The target was a BolA family transcriptional regulator from a Planctomycetota bacterium.

Target sequence: MENQDIAKIITDAISGASCEVTDLTGTADHWGVKVVWSGFAELPLIQQHKKVMEAVRPYMTDGTNEIHAVQISTFSEND

Starting nanobody, numbered sequentially along its chain: EVQLVESGGGLVEAGGSLRLSCVASGLTFSTHSVAWFRQVPGQEREFVSHIDWLDDETYYADSVKGRFTISRDNAKNAMYLQMNELKPDDTAVYYCAATQSNLYGKPPPSLMTFWGQGTQVTVSS

Co-folded model of the target and the binder:
Amino acid sequence: MENQDIAKIITDAISGASCEVTDLTGTADHWGVKVVWSGFAELPLIQQHKKVMEAVRPYMTDGTNEIHAVQISTFSEND
Amino acid sequence: EVQLVESGGGLVEAGGSLRLSCVASGLTFSTHSVAWFRQVPGQEREFVSHIDWLDDETYYADSVKGRFTISRDNAKNAMYLQMNELKPDDTAVYYCAATQSNLYGKPPPSLMTFWGQGTQVTVSS
């Protein structure tokens, strides 16, 4: 998987979100994701992370196992 | 100051069991991602198990799945690894590690922020 594949998975699942993706280890299986979506302002942090996890979980251990680990940061606005 | 202290290692015959403990001070396990790693001399640290903060979802390396069980006790600020059906290949130094509560899955060692000093597990045949 590539950075744009990760970003598309998340932005397809969370309409109106933007996503910045980092390959944390250079091995294309440990990803950092910064997700910005105005709707997060109405959710507690746990629910924000849960929404992102729902998008990526099909590609993790119990799915295709293409994503081994993910580090999630969520924001309701840029900055 | 953050400290992670492992205990419960030792010598055990193949097929036996051990229970490792990790007690933290200076951080709260209920708000961190916590994991076990192990290392054989001359090799890289290897992921063993992780319990996340979101839903206490557990992750295991394939080599230990079904034999090892991770758990935590937030009241004692402790994490445990129950190791059953031990094999000589499980011989290693076992490390407790912790990081910010935004990490999910099977992280590599480079993503962990805090480390214990390790406890030796030796499995004889």
């Amino acid at each position: 998987m590539e950075n744009q594949d990760i970003a598309k998975i998340i932005t397809d699942a969370i309409s109106g979100a933007s996503c910045e993706v980092t390959d944390l280890t250079g091995t294309a299986d440990h990803w950092g994701v910064k997700v910005v979506w105005s709707g997060f302002a109405e959710l507690p942090l746990i629910q924000q992370h849960k929404k992102v996890m729902e998008a990526v979980r099909p590609y993790m251990t119990d799915g295709t196992n293409e994503i081994h680990a993910v580090q999630i940061s969520t924001f309701s606005e840029n900055d | 100051e953050v400290q992670l202290v492992e205990s419960g290692g030792g010598l055990v015959e193949a097929g036996g069991s051990l229970r490792l403990s990790c007690v933290a001070s200076g951080l709260t396990f209920s708000t961190h991602s916590v994991a076990w790693f192990r290392q054989v001399p001359g090799q890289e640290r290897e992921f063993v198990s992780h319990i996340d903060w979101l839903d206490d979802e557990t992750y295991y390396a394939d080599s230990v799945k079904g034999r090892f069980t991770i758990s935590r006790d937030n009241a004692k600020n402790a994490m445990y690894l129950q190791m059953n059906e031990l094999k000589p290949d499980d011989t290693a130094v076992y490390y407790c590690a912790a990081t910010q509560s935004n990490l999910y899955g099977k992280p590599p060692p480079s993503l962990m922020t805090f480390w214990g000093q390790g406890t030796q597990v030796t499995v004889s045949s």

All structures and binding effects described here were predicted by computation, not measured.

## Round 1: K106R and P108A

Both replacements fell in the binder's CDR3 loop. K106 lay against target T61 and made a backbone hydrogen bond with H68, while P108 rested on target H30.

The variant's predicted grip was tighter than the starting design's, and it became the current lead. R106 kept the lysine's contacts and added hydrogen bonds to target T61 and N65. Both new residues also bonded to H30 through their backbones. Arginine's extra donors may have helped, as may the backbone NH freed by removing proline.

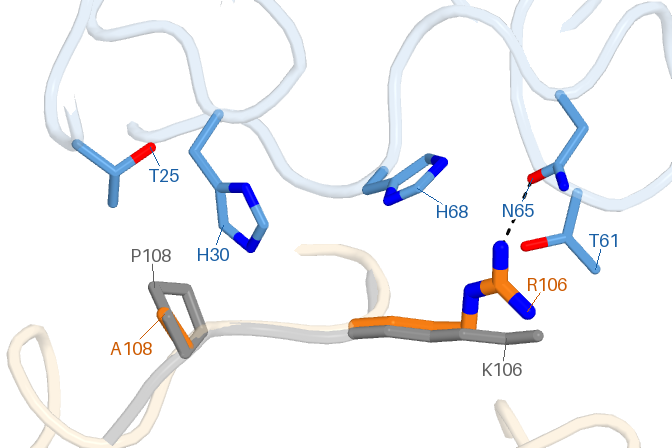
K106R and P108A near target H30, T61, N65 and H68, with old side chains gray, new ones orange and target residues blue. Only one of the repeated predictions is pictured each time, with dashes for its possible hydrogen bonds; the text counts only contacts that most of the models share.

## Round 2: N102F and R106P

In CDR3, N102 touched target Q71 and hydrogen-bonded to the backbone of I72. R106 reached target H30, T61, N65 and H68.

The predictions suggested a less potent binder than the current lead, so neither replacement was kept. F102 found target L45 and H49 and retained a backbone bond to I72, but P106 kept only the bond to H30. Proline has no backbone NH to donate, and losing the H68 bond plausibly outweighed any gain from the phenylalanine.

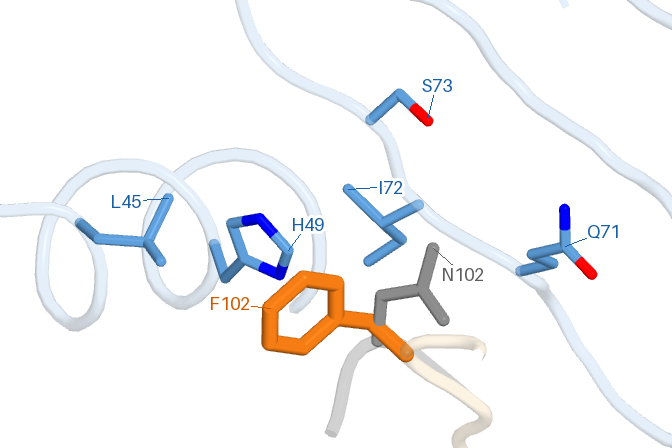
N102F with target L45, H49, Q71 and I72.

## Round 3: S101Y and N102Y

The binder's S101 had no lasting contact with the target. Its neighbor N102 still sat against target Q71 and I72.

With these tyrosines, the binder was predicted to hold the target more firmly, and this became the current lead. Y101 took over the contact with Q71, while Y102 lay against helix residues L45 and H49 and kept the backbone bond to I72. Together the rings probably covered more surface than the small polar residues had.

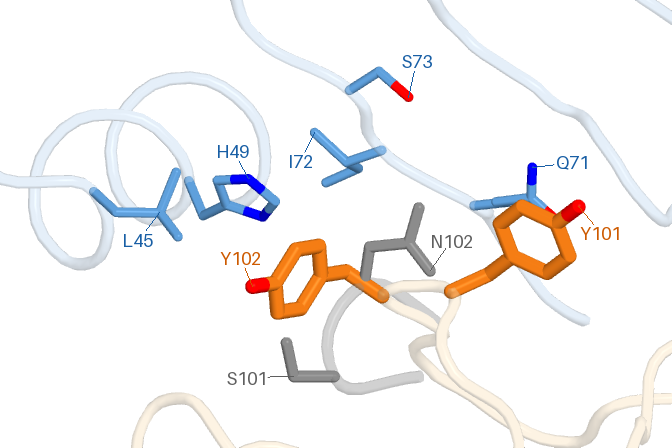
S101Y and N102Y with target L45, H49, Q71 and I72.

## Round 4: Y101P and L111T

Y101 leaned on target Q71, and L111, farther along CDR3, lay against L24 in a target loop.

The binder bearing both was modelled to engage the target far less tightly, and was dropped. P101 made a backbone bond to Q71 in place of the ring's packing, and T111 only grazed target T25. The salt bridge from binder D55 to target K50 also disappeared. Shrinking two nonpolar contacts may have loosened the wider interface.

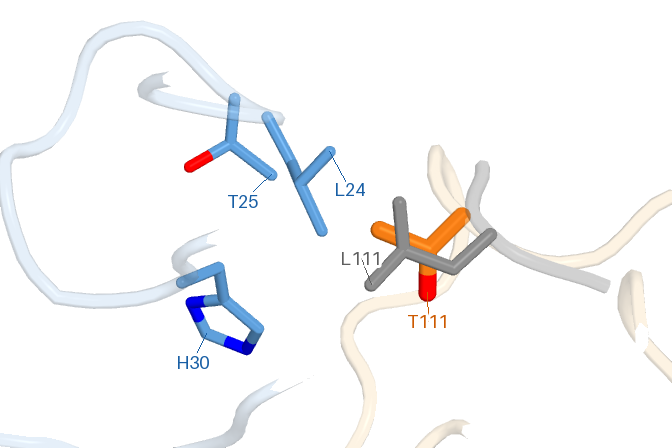
L111T with target L24, T25 and H30.

## Round 5: D55G and R106S

D55, in CDR2, formed a salt bridge with target K50. R106 met target T61 with its side chain, and H30 and H68 with its backbone.

In this binder, the pair left predicted binding about the same, and the current lead stayed. G55 made no lasting contact, but binder D56 took over the bridge to K50. S106 lost T61 yet kept both backbone bonds. Set beside round 2, this suggested that the backbone at 106 mattered more than the side chain.

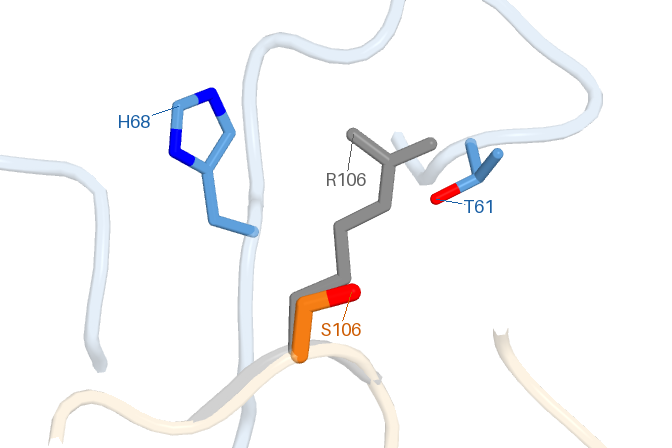
R106S with target T61 and H68.

## Round 6: Y104L and L111V

Y104, in CDR3, hydrogen-bonded to target H49, nestled against M53, V70 and I72, and paired its backbone with V70. L111 touched target L24.

The variant's computed grip was far looser, and it was discarded. No reliable bound arrangement emerged, so its contacts could not be read. Leucine lacks tyrosine's ring and hydroxyl, and valine has less reach than leucine, so either replacement could have been responsible.

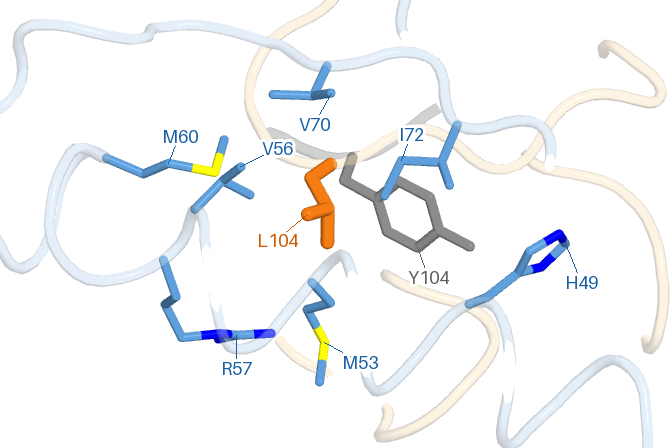
Y104L with target H49, M53, V70 and I72.

## Round 7: L103Y and Y104W

The binder's L103 rested on Q71 in a target strand. Next to it, Y104 sat between that strand and the helix carrying H49 and M53.

These replacements were predicted to render the binder far less potent, and were not kept. The complex could not be modelled with confidence. Enlarging two adjacent side chains may have crowded the site, but there were no dependable contacts to confirm this.

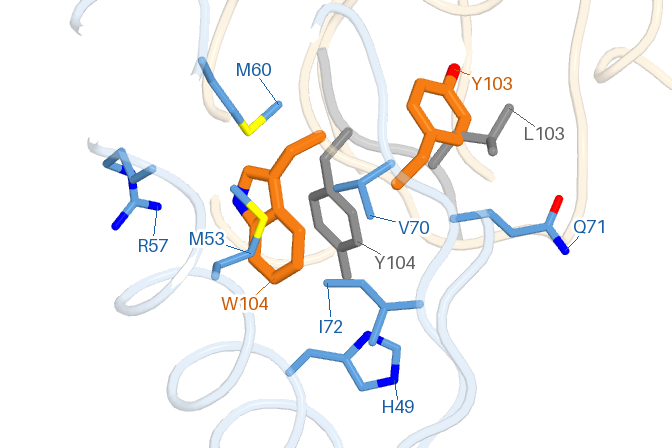
L103Y and Y104W laid onto the earlier design's pose, with target H49, M53, V70 and Q71.

## Round 8: L103M and Y104V

The same two binder positions changed: L103 against target Q71, and Y104 against H49, M53, V70 and I72.

With this pair, the binder was expected to hold the target much less firmly, so the current lead stood. M103 touched target V70 and Q71. V104 kept the backbone bond to V70 and touched M53 and M60, but lost H49 and I72. Binder W53 also left the target helix. Valine was probably too short and too nonpolar to do the tyrosine's job.

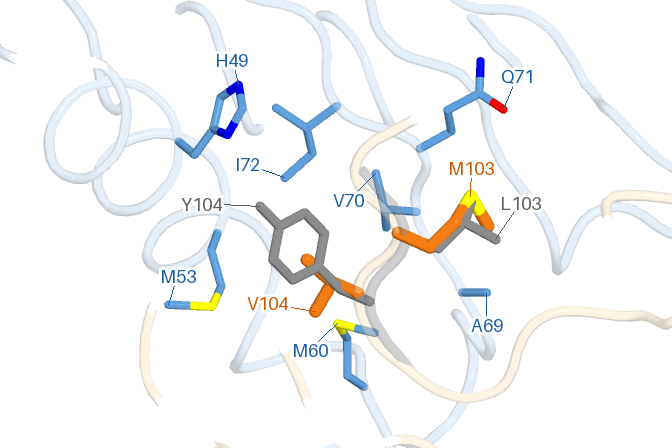
L103M and Y104V with target H49, M53, M60, V70 and Q71.

## Round 9: L54W and Y102W

L54, in CDR2, lay along the target helix at I46, H49, K50 and M53. Y102 covered target L45 and H49.

The binder bearing both tryptophans engaged the target less tightly in the prediction, and was set aside. W102 reproduced the tyrosine's contacts, but W54 kept only I46 and K50, and binder D55 lost its salt bridge. This pointed tentatively to a poor fit for the bulky ring at 54.

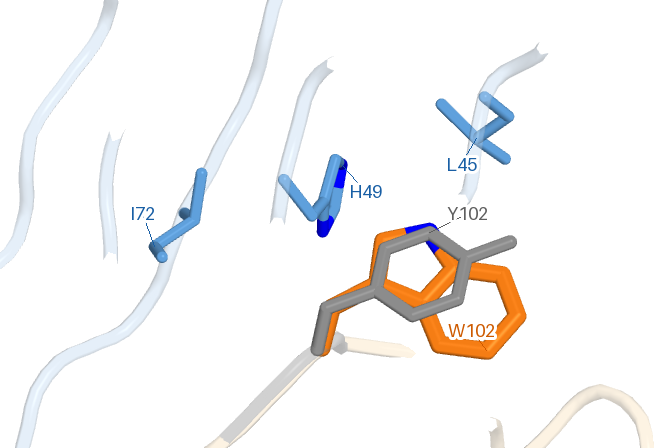
Y102W with target L45, H49 and I72.

## Round 10: G105V and A108N

In CDR3, G105 only brushed target M60, H68 and A69. A108 lay against target H30 and bonded to it through the backbone.

In this binder, the replacements sharply reduced predicted binding and were rejected. No trustworthy pose was found, leaving the cause uncertain. Glycine fits tight spaces and allows unusual backbone angles, so a branched valine might have disturbed the target-binding backbone on either side of it.

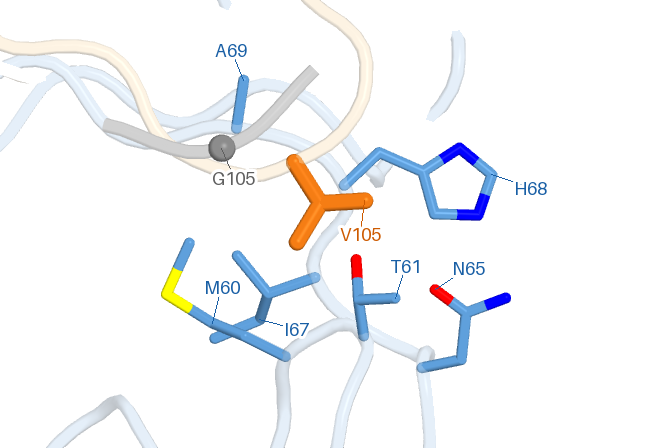
G105V laid onto the earlier design's pose, with target M60, H68 and A69.

## Round 11: D55M and Y104W

Binder D55 paired with the positive charge of target K50. Y104 bonded to target H49 amid M53, V70 and I72.

The variant's modelled grip was far looser, and the current lead remained. M55 traded the salt bridge for packing against K50 and M53. W104 kept the tyrosine's nonpolar contacts and backbone bond but lost the H49 hydrogen bond, and binder W53 came off the helix. Since D55 had been replaced at little cost in round 5, suspicion fell on the tryptophan: nonpolar packing alone seemed insufficient at 104.

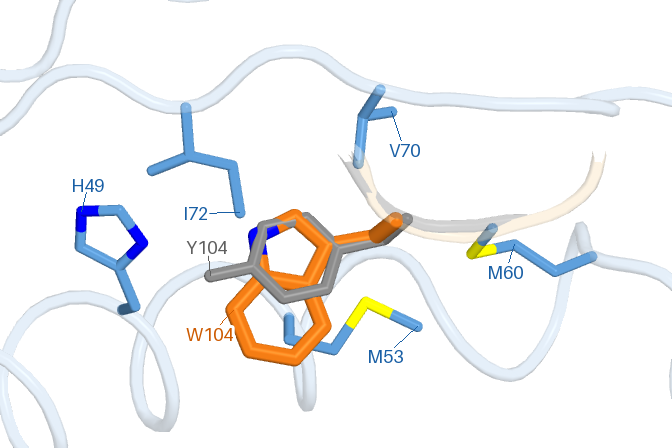
Y104W with target H49, M53, V70 and I72.

## Round 12: Y102F and S110L

Y102 sat against target L45 and H49, while S110, also in CDR3, made only glancing contact with target T25.

The pair was predicted to leave the binder about equally potent, and was not carried forward. F102 made the same contacts as tyrosine, suggesting that the hydroxyl was dispensable here. L110 settled against T25 without evident benefit.

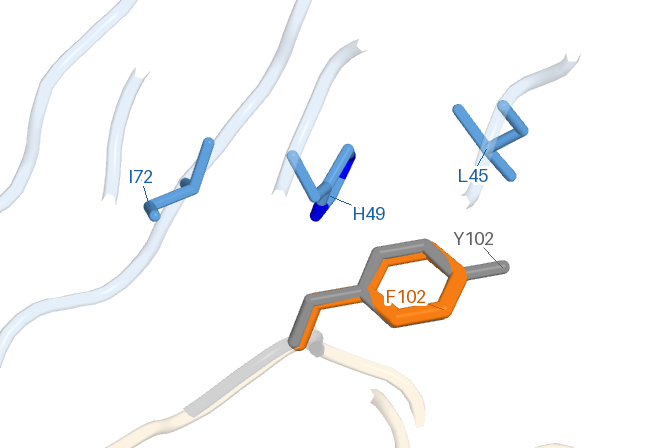
Y102F with target L45, H49 and I72.

## Round 13: E57D and Y104Q

E57, in CDR2, formed a salt bridge with target R57 but also lay near the like-charged D62. Y104 spanned target H49, M53, V70 and I72.

With these replacements, the binder was computed to hold the target far less firmly, and neither was kept. D57 preserved the bridge and no longer sat close to D62. Q104 retained only M53 and the backbone bond to V70, making it the likelier cause. A flexible polar chain apparently could not stand in for the ring.

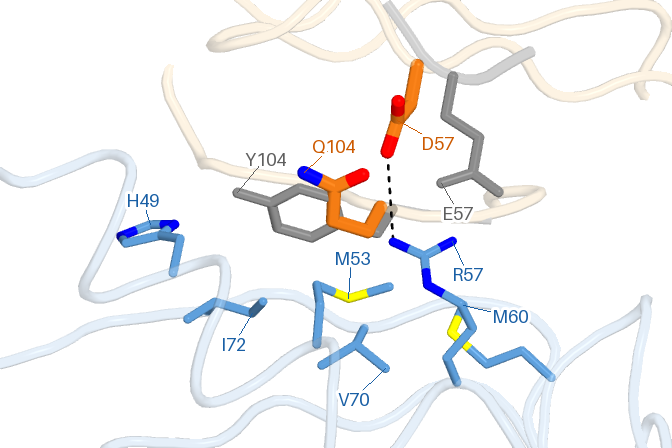
E57D and Y104Q with target H49, M53, R57, V70 and I72.

## Round 14: Y102L and L111Y

The binder's Y102 covered target L45 and H49, and L111 touched target L24.

The binder bearing this pair was predicted to engage the target much less tightly, and was dropped. L102 lost L45. Y111 kept L24, reached H30 and bonded to the backbone of target W31, but binder A108 lost its hold on H30. The larger ring may have displaced its own loop, showing how new contacts can come at the expense of existing ones.

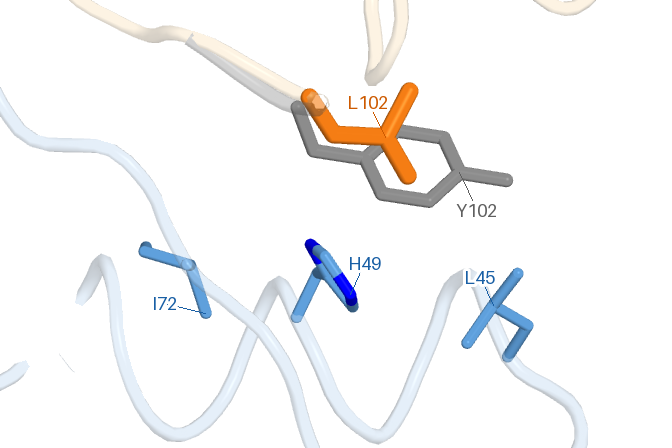
Y102L with target L45, H49 and I72.

## Round 15: L103K and L111A

These two CDR3 leucines rested on the target, L103 on Q71 and L111 on L24.

In this binder, the replacements greatly reduced expected binding, and the current lead stood. K103 still lay against Q71 and added a hydrogen bond to it, whereas A111 had no lasting contact. Losing L24 was the more visible cost, though placing a charge at 103 could also have contributed.

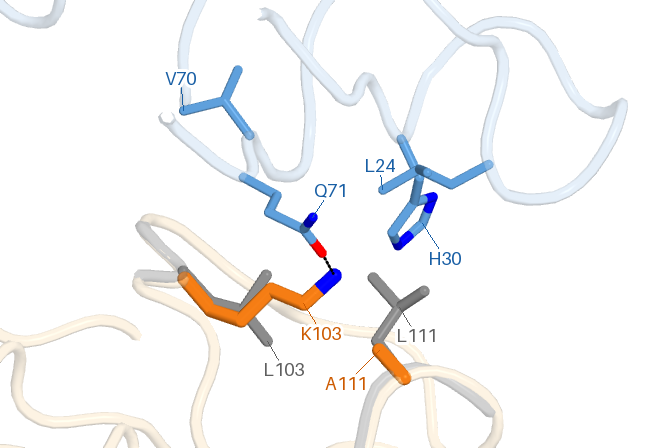
L103K and L111A with target L24, H30, V70 and Q71.

## Round 16: F29L and W53Q

F29, in CDR1, had no steady contact with the target. W53, in CDR2, lay across target L45, I46 and H49.

The variant's predicted grip was tighter, and it became the current lead. Neither new residue contacted the target steadily. Instead, binder L54 gained target L45 while leaving K50 and M53, D55 gained I46, and E57 was no longer close to D62. Removing the tryptophan may have let CDR2 settle differently, but the contacts did not clearly explain the gain or exclude a role for F29L.

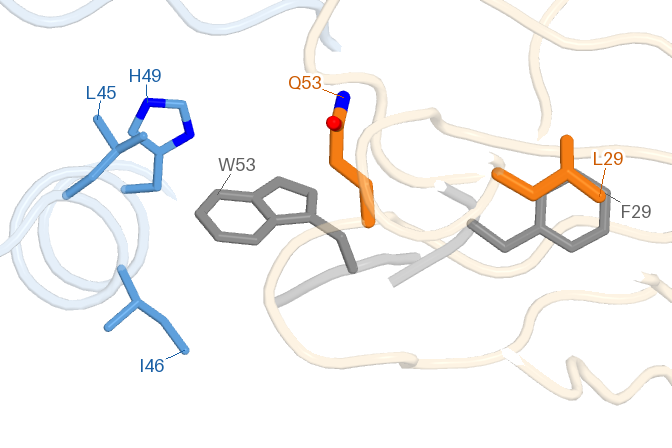
F29L and W53Q with target L45, I46 and H49.

## The final design

The best design carried F29L, W53Q, S101Y, N102Y, K106R and P108A. It was predicted to bind far better than the starting nanobody, with a confidently modelled interface.

Final sequence: EVQLVESGGGLVEAGGSLRLSCVASGLTLSTHSVAWFRQVPGQEREFVSHIDQLDDETYYADSVKGRFTISRDNAKNAMYLQMNELKPDDTAVYYCAATQYYLYGRPAPSLMTFWGQGTQVTVSS

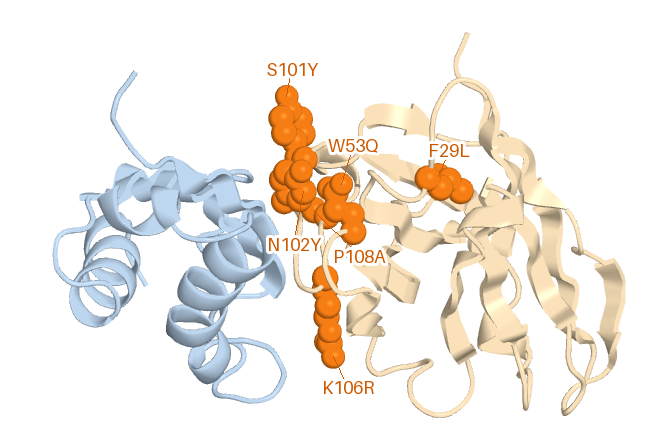
The whole final complex, with the target pale blue, the binder pale orange and side chains that differ from the start as orange spheres.

## What the target wanted

The predictions favored a CDR3 whose backbone at 102, 104, 106 and 108 bonded to target I72, V70, H68 and H30, respectively. Tyrosine at 104 appeared central, combining nonpolar packing with a hydrogen bond to target H49. Position 102 suited tyrosine or phenylalanine against target L45 and H49, with Y101 and L103 on Q71 and L111 on L24. In CDR2, the favored design placed leucine at 54 against the target helix and acidic residues opposite target K50 and R57. It did not need tryptophan at 53.

The predictions argued against replacing Y104 or L111, since every variant that did so fared far worse. They also cautioned against changing L103, proline at 101 or 106, tryptophan at 54, and larger residues at 105 and 108. Because replacements always came in pairs, each of these preferences remained an inference.